The starting design is a nanobody directed at a bacterial DUF5678 domain-containing protein. Nothing here is measured in the lab: the structures and the effect of each swap are computed predictions. Residues are numbered sequentially along each chain, not by an antibody scheme.

Target: MTTRIVVDLPDNIYRRIETLARQSQRDVNDVVAEVVARSVRPFPVNTNRETMAREAAAFQRLHPSLVKEFAGRYVAILDGNLVDHDHDPVALLRRVRGNYPGRTVLRRKVEQVPEVILHFPSPRLSSRQ

Starting design: QVQLVESGGGLVQAGGSLRLSCAASGFTISNSPVHWYRQAPGKEREWVAAIGPNGGNTHYADSVKGRFTISRDNAKNTVYLQMNSLKPEDTAVYYCNVLDQSTRDDVRSYWGQGTQVTVSA

Co-folded model of the target and the binder:
């Protein structure tokens, strides 16, 4: 059983929903229904993957600025903002865990191209032989 | 306009103490994490300590833990590094770093000019 409603959304909110639908190859109405259902559930569903997707999008948005100063370094992104950086990824991880306990923080190396990890081929096991 | 100025460096004997200051002008640092770094001759710049926004959590590199204390005074727009039990290996130029992201699409890192700390045996 489903109920239909009509709501007016501000244009900026609607554009964000369209972007999410396009990125996931889903209908806009399905995205709206999912967001509403998640928001009104008695117990929040843990969507760490969705949070990381948002921070990865923020990293891509910031990348033109990041590459100017932080090329070759690791950065930490939280809630769409750069909060820390280091050349040593272990040191960065320790700080982020201490400063932002329980938060999902993206840590990423700043390369000249933000999608360099998506290039093929990538043989991870060749060093065994 | 926007400046970070480190001060408080100098020459001190091993076992001594110094307090470094990082004073900001042209922007407010209370909402930003602030970091201290140091760079010894011939080495890469290394992270020393951090303090979170609004006097949040403090963190330290293992090499300085228990000897150094980072603090902030937001009314003076200043961060401090109290360095006790100094060792010759603490000799370096010390820099403060503040991350400023006032817009969604642009982030800047501000560095001071550095202050020299020299610890004699």
């Amino acid at each position: 059983m489903t109920t239909r409603i009509v709501v007016d959304l501000p244009d900026n909110i609607y554009r964000r929903i369209e972007t999410l639908a396009r990125q996931s190859q889903r209908d806009v109405n399905d995205v709206v229904a999912e967001v509403v259902a998640r928001s009104v559930r008695p117990f929040p569903v843990n969507t760490n993957r969705e949070t990381m997707a948002r921070e990865a999008a923020a990293f891509q948005r910031l990348h033109p600025s990041l590459v100017k100063e932080f090329a070759g370094r690791y950065v930490a992104i939280l809630d769409g903002n750069l909060v820390d950086h280091d050349h040593d990824p272990v040191a960065l991880l320790r700080r982020v865990r201490g400063n932002y306990p329980g938060r999902t923080v993206l840590r990423r190396k700043v390369e000249q191209v933000p999608e360099v990890i998506l290039h093929f081929p990538s043989p991870r096991l060749s060093s065994r032989q | 306009q926007v400046q970070l100025v480190e001060s408080g460096g100098g020459l001190v004997q091993a076992g001594g103490s110094l307090r470094l200051s990082c004073a900001a002008s042209g922007f407010t640092i209370s909402n930003s994490p602030v970091h201290w770094y140091r760079q010894a001759p011939g080495k890469e710049r290394e992270w020393v300590a951090a303090i979170g926004p609004n006097g949040g959590n403090t963190h330290y590199a293992d090499s300085v833990k228990g000897r150094f204390t980072i603090s902030r005074d937001n009314a003076k727009n200043t961060v401090y590094l109290q360095m006790n039990s100094l060792k010759p290996e603490d000799t370096a130029v010390y820099y403060c770093n503040v991350l400023d992201q006032s817009t969604r699409d642009d982030v800047r890192s501000y560095w001071g000019q550095g202050t020299q700390v020299t610890v004699s045996a």

The binder's CDR3 lies against a target helix and strand. On the helix, binder D105 forms a salt bridge with R61, V107 packs against L66, and S109 hydrogen-bonds to E69. Along the strand, binder L99 covers L82 through H85, while Q101 hydrogen-bonds to N81 and the backbone of G80 and L82. In CDR1, P33 and H35 meet target V83 and D84. Framework W47 and CDR2 residues N57 and H59 reach a second target helix at R95, G98 and N99.

## Design 1: S102P+D106E

S102P+D106E comes out ahead of the start in the prediction. Binder position 102 has no steady target contact before or after. E106 gives up the aspartate's hydrogen bond to target S65 and only grazes L62 and S65, and binder R104 loses its backbone hydrogen bond to R61. These contacts do not explain the gain, though proline may stiffen CDR3. Both swaps enter the running best.

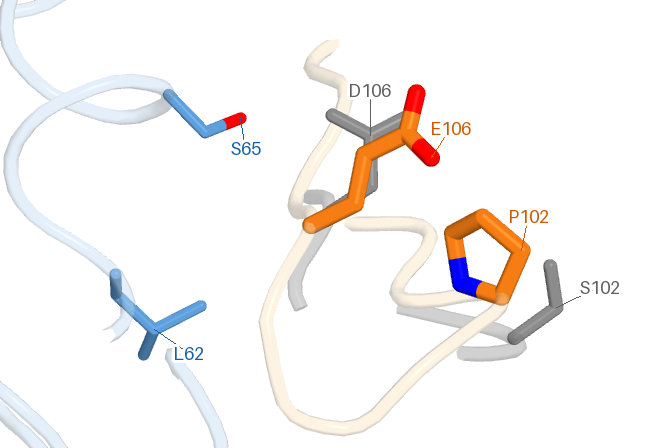
S102P+D106E near target L62 and S65, with old side chains gray, new ones orange and target residues blue. Only one of the repeated predictions is pictured each time, with dashes for its possible hydrogen bonds; only those that persist from model to model count as bonds in the text.

## Design 2: L99V

With L99V in CDR3, the modelled interaction gets weaker. Leucine spans target L82, V83, D84 and H85, whereas valine reaches only L82. Binder H35 also loses its hold on V83 and D84, and V107 loses L62. The shorter side chain probably leaves the strand poorly covered, and L99 stays.

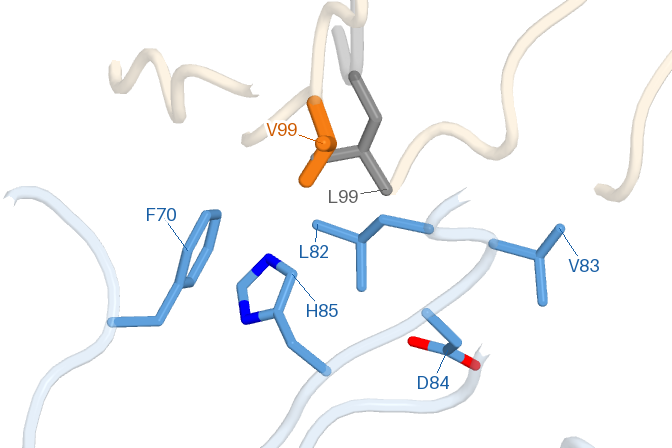
L99V beside target F70 and L82 through H85.

## Design 3: Q101L

Q101L is predicted to impair binding severely, leaving no reliable placement on the target. In the running best, this CDR3 glutamine packs against target L62 and N81 and hydrogen-bonds to N81 and the backbone of G80 and L82. Leucine has no amide to make those bonds, which likely accounts for the loss.

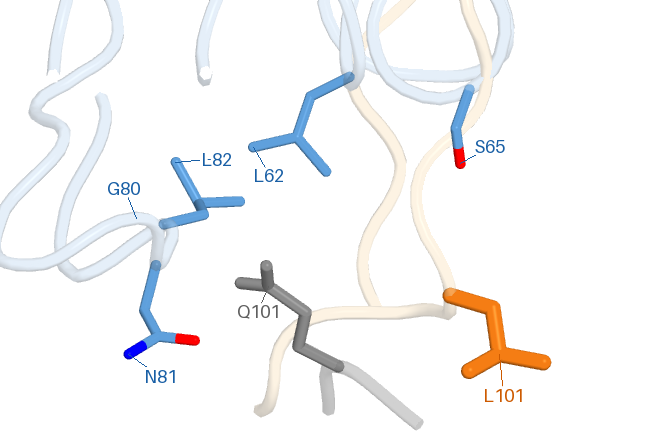
Q101L laid onto the earlier design's pose, near target L62, S65, G80, N81 and L82.

## Design 4: A50L+R104Q

Predicted binding is essentially unchanged by A50L+R104Q. In CDR2, leucine packs against target N99, which alanine only brushes. In CDR3, glutamine removes a positive charge close to target R61 and makes faint contact with R61 and L62. Both changes look helpful chemically, but together they bring no clear benefit, and neither is kept.

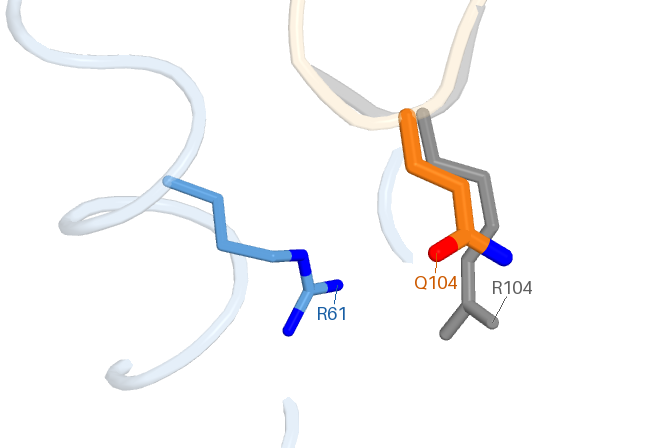
R104Q beside target R61.

## Design 5: L99I+V107I

L99I+V107I falls far behind the running best in the prediction, and the model cannot place it with confidence. Binder L99 normally covers the target strand, while V107 nestles among L62, S65, L66 and L82. Isoleucine branches earlier than leucine and is larger than valine, so either site could be a poor fit despite remaining hydrophobic.

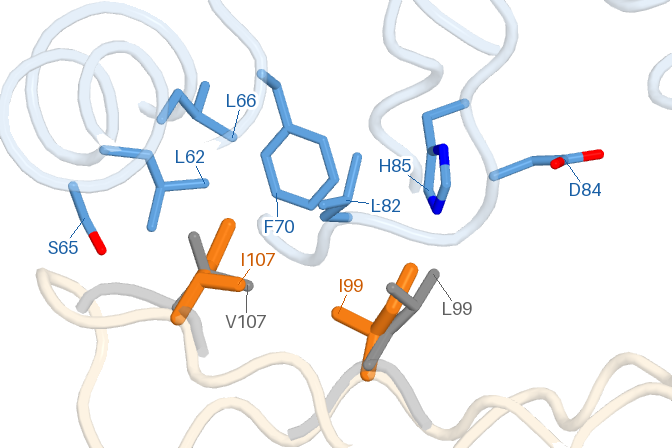
L99I+V107I among target L62, S65, L66, F70, L82, D84 and H85.

## Design 6: H35R+D105E

H35R+D105E reduces predicted binding. R35 forms a salt bridge with target D84, replacing histidine's packing there and its hydrogen bond to the V83 backbone. E105 loses the salt bridge with target R61 and only skims the helix. Elsewhere, binder Y37 gains contact with H85 and W111 with E69, while P33 loses V83 and S109 loses its backbone bond to E69. The new contacts apparently do not repay the losses, and the pair is dropped.

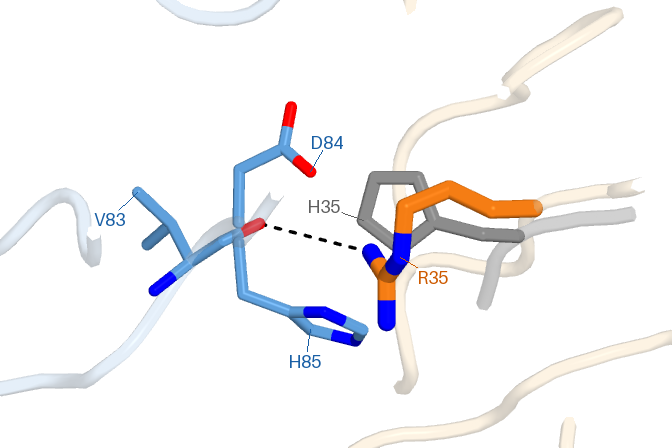
H35R beside target V83, D84 and H85.

## Design 7: S109Y

The modelled interaction gets much weaker with S109Y, and no dependable pose emerges. In the running best, this CDR3 serine rests against target F70 and hydrogen-bonds to E69 through its own backbone. A broad, rigid ring may not fit at this end of the helix.

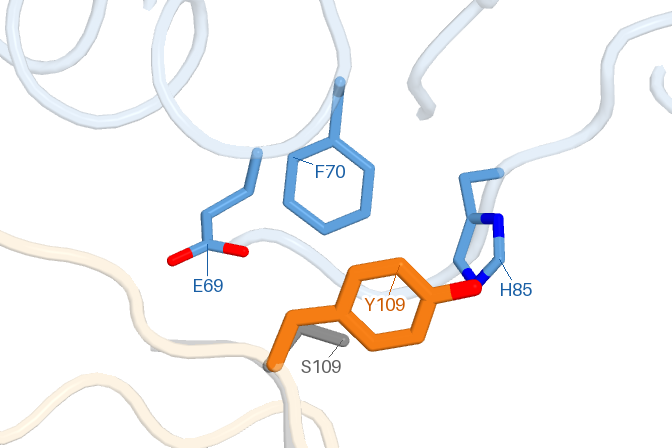
S109Y near target E69, F70 and H85.

## Design 8: H35Q

H35Q comes out behind in the prediction. Glutamine hydrogen-bonds to target D84 but loses histidine's packing on that residue and its bond to the V83 backbone. Binder H59 gains contact with R95, and L99 with F70. Together with design 6, this suggests that a polar link to D84 is not enough and that the compact histidine ring suits the site. H35 is retained.

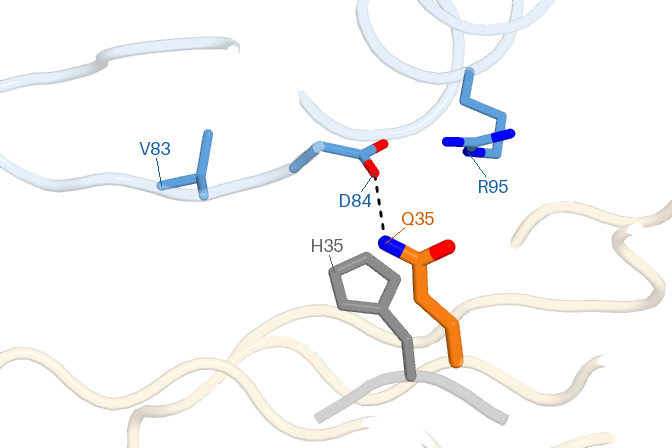
H35Q near target V83, D84 and R95.

## Design 9: N57T+S109D

Predicted binding is sharply reduced by N57T+S109D, which has no credible pose. In the running best, binder N57 makes only slight contact with target N99, while S109 sits against E69 and F70. Aspartate beside the acidic E69 could be repelled, although an effect of the threonine cannot be excluded.

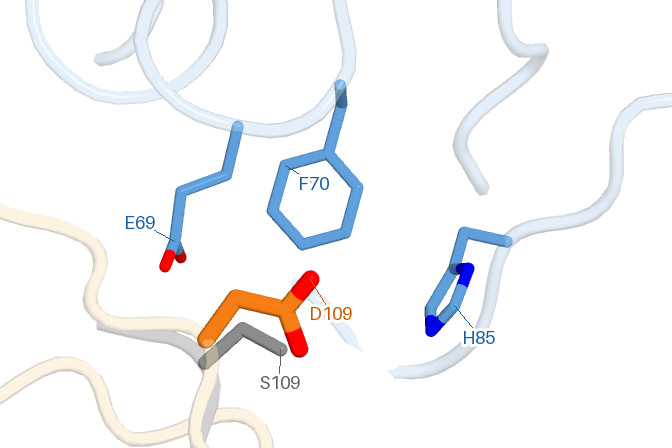
S109D laid onto the earlier design's pose, near target E69, F70 and H85.

## Design 10: Q101L+D105E

Q101L+D105E lands far behind in the prediction, with its position on the target uncertain. It removes the binder amide that bonds to G80, N81 and L82 and lengthens the acid that pairs with R61. Q101L alone causes a large loss, so this design says little about D105E beyond its failure to compensate.

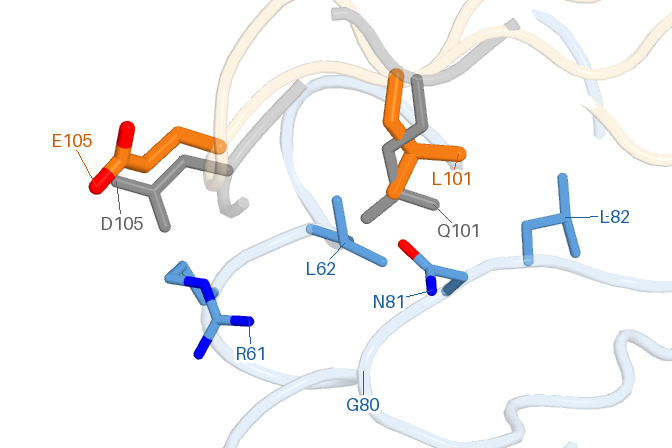
Q101L+D105E near target R61, L62, G80, N81 and L82.

## Design 11: S109W

S109W is predicted to impair binding greatly, and the model finds no trustworthy arrangement. Tryptophan puts a large double ring where serine meets target E69 and F70. The result matches tyrosine and supports the inference that rigid aromatic bulk fits poorly here.

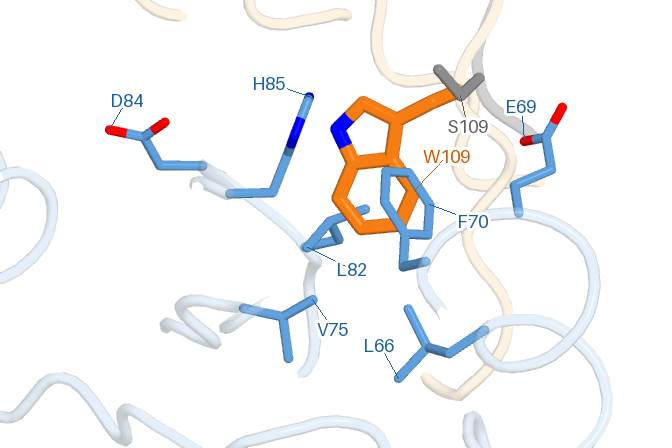
S109W laid onto the earlier design's pose, among target L66, E69, F70, V75, L82, D84 and H85.

## Design 12: P33A+V107I

With P33A+V107I, the modelled interaction weakens greatly and the pose becomes unreliable. Alanine removes the CDR1 proline ring that rests on target V83. Isoleucine enlarges a side chain already surrounded by target L62, S65, L66 and L82. V107I is shared with design 5, which makes crowding a plausible cause, but neither design isolates it.

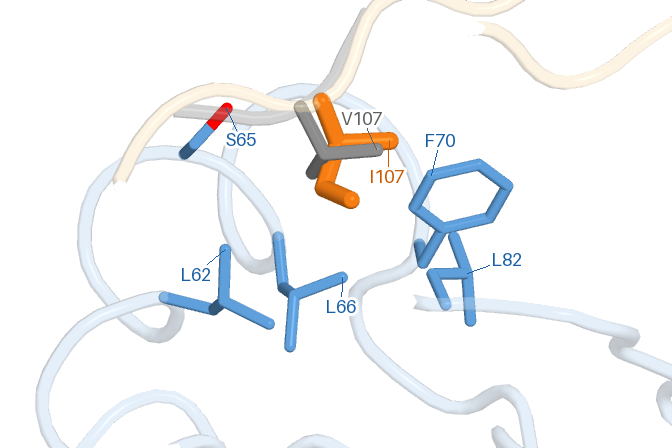
V107I among target L62, S65, L66, F70 and L82.

## Design 13: P33I+G52A

P33I+G52A improves predicted binding. Isoleucine packs against target V83, as proline does, and CDR2 position 52 has no steady target contact as either glycine or alanine. The contacts therefore offer no clear explanation. Isoleucine may present a better hydrophobic surface, or alanine may steady CDR2. Both swaps join the running best.

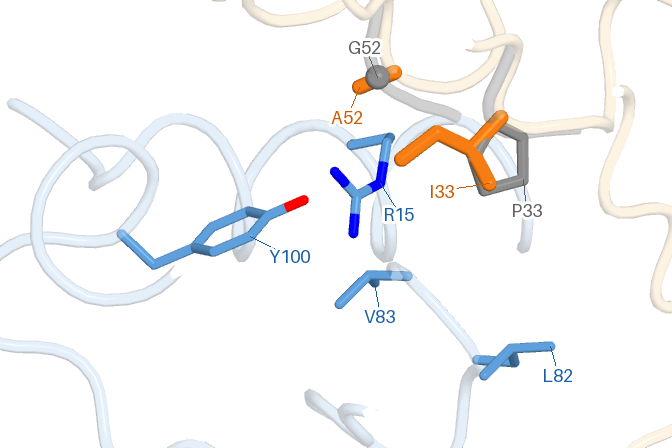
P33I+G52A with the old binder laid onto the new pose, near target R15, L82, V83 and Y100.

## Design 14: S109K

The modelled interaction gets stronger with S109K. In the running best, S109 now only packs against target F70. Lysine packs against both E69 and F70, hydrogen-bonds to the E69 backbone, and bonds to E69 through its own backbone, despite lying near the positive target R73. The pose shifts: binder I33 moves from V83 to D84, and H35 trades its V83 bond and D84 packing for a hydrogen bond to D84 and packing on R95. A slender, flexible, positive side chain probably fits beside E69 where rings or an acid do not. S109K is carried forward.

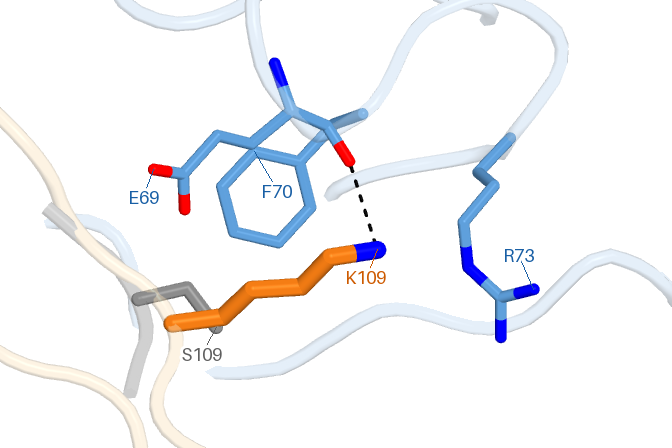
S109K beside target E69, F70 and R73.

## Design 15: Q101S+V107I

Q101S+V107I finishes far behind the running best in the prediction and cannot be placed reliably. Serine is polar but probably too short to reproduce glutamine's bonds to the target G80 and L82 backbone. Isoleucine again adds bulk where valine contacts target L62, S65, L66, F70 and L82. Either swap could be responsible.

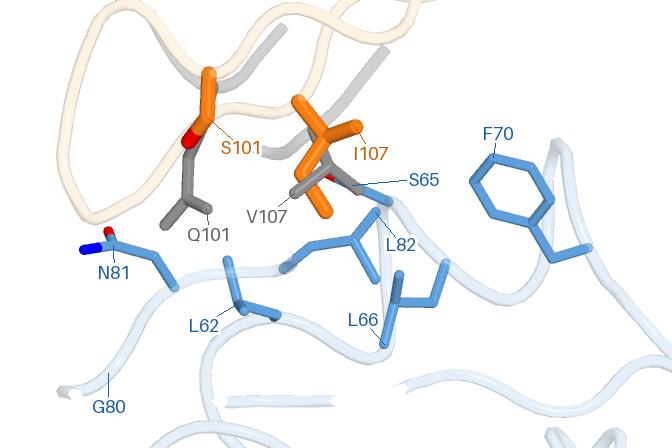
Q101S+V107I among target L62, S65, L66, F70, G80, N81 and L82.

## What the target favors

The best design overall is design 14, which carries P33I+G52A+S102P+D106E+S109K. Its interface is modelled with confidence, and its predicted binding is far better than that of the start.

Final design: QVQLVESGGGLVQAGGSLRLSCAASGFTISNSIVHWYRQAPGKEREWVAAIAPNGGNTHYADSVKGRFTISRDNAKNTVYLQMNSLKPEDTAVYYCNVLDQPTRDEVRKYWGQGTQVTVSA

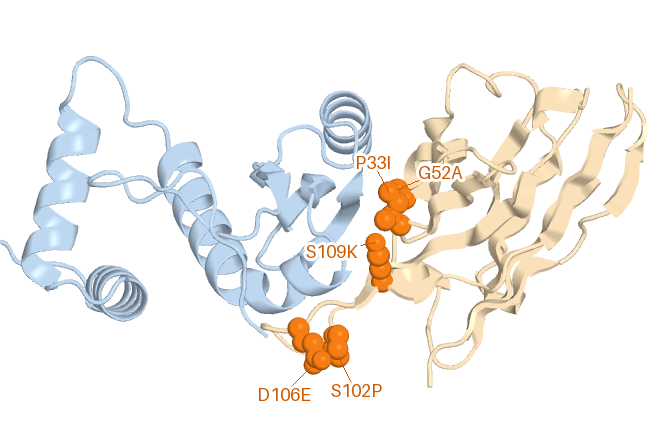
The final complex, with the target pale blue, the binder pale orange and side chains that differ from the start as orange spheres.

The predictions favor an interface centered on CDR3, with closely matched side chains. Binder Q101 supplies a long amide for the target backbone at G80 and L82, and L99 has the reach to cover the strand. V107 fits the hydrophobic patch of target L62, L66, F70 and L82, and D105 pairs with R61. Position 109 does best with lysine against target E69 and F70.

Around this core, the predictions favor histidine at binder position 35, between target D84 and R95. Binder W47, A52, N57 and H59 hold the helix from R95 to N99. The I33/A52 and P102/E106 combinations are favored as pairs, with individual contributions unresolved.

The swaps to avoid on their own are L99V, Q101L, H35Q and aromatic rings at binder position 109. V107I, D105E, H35R, L99I, Q101S, S109D, N57T and P33A are suspect, but appear only in combinations. Even a chemically conservative swap warrants caution at this target, where length and shape seem to matter as much as charge or hydrophobicity.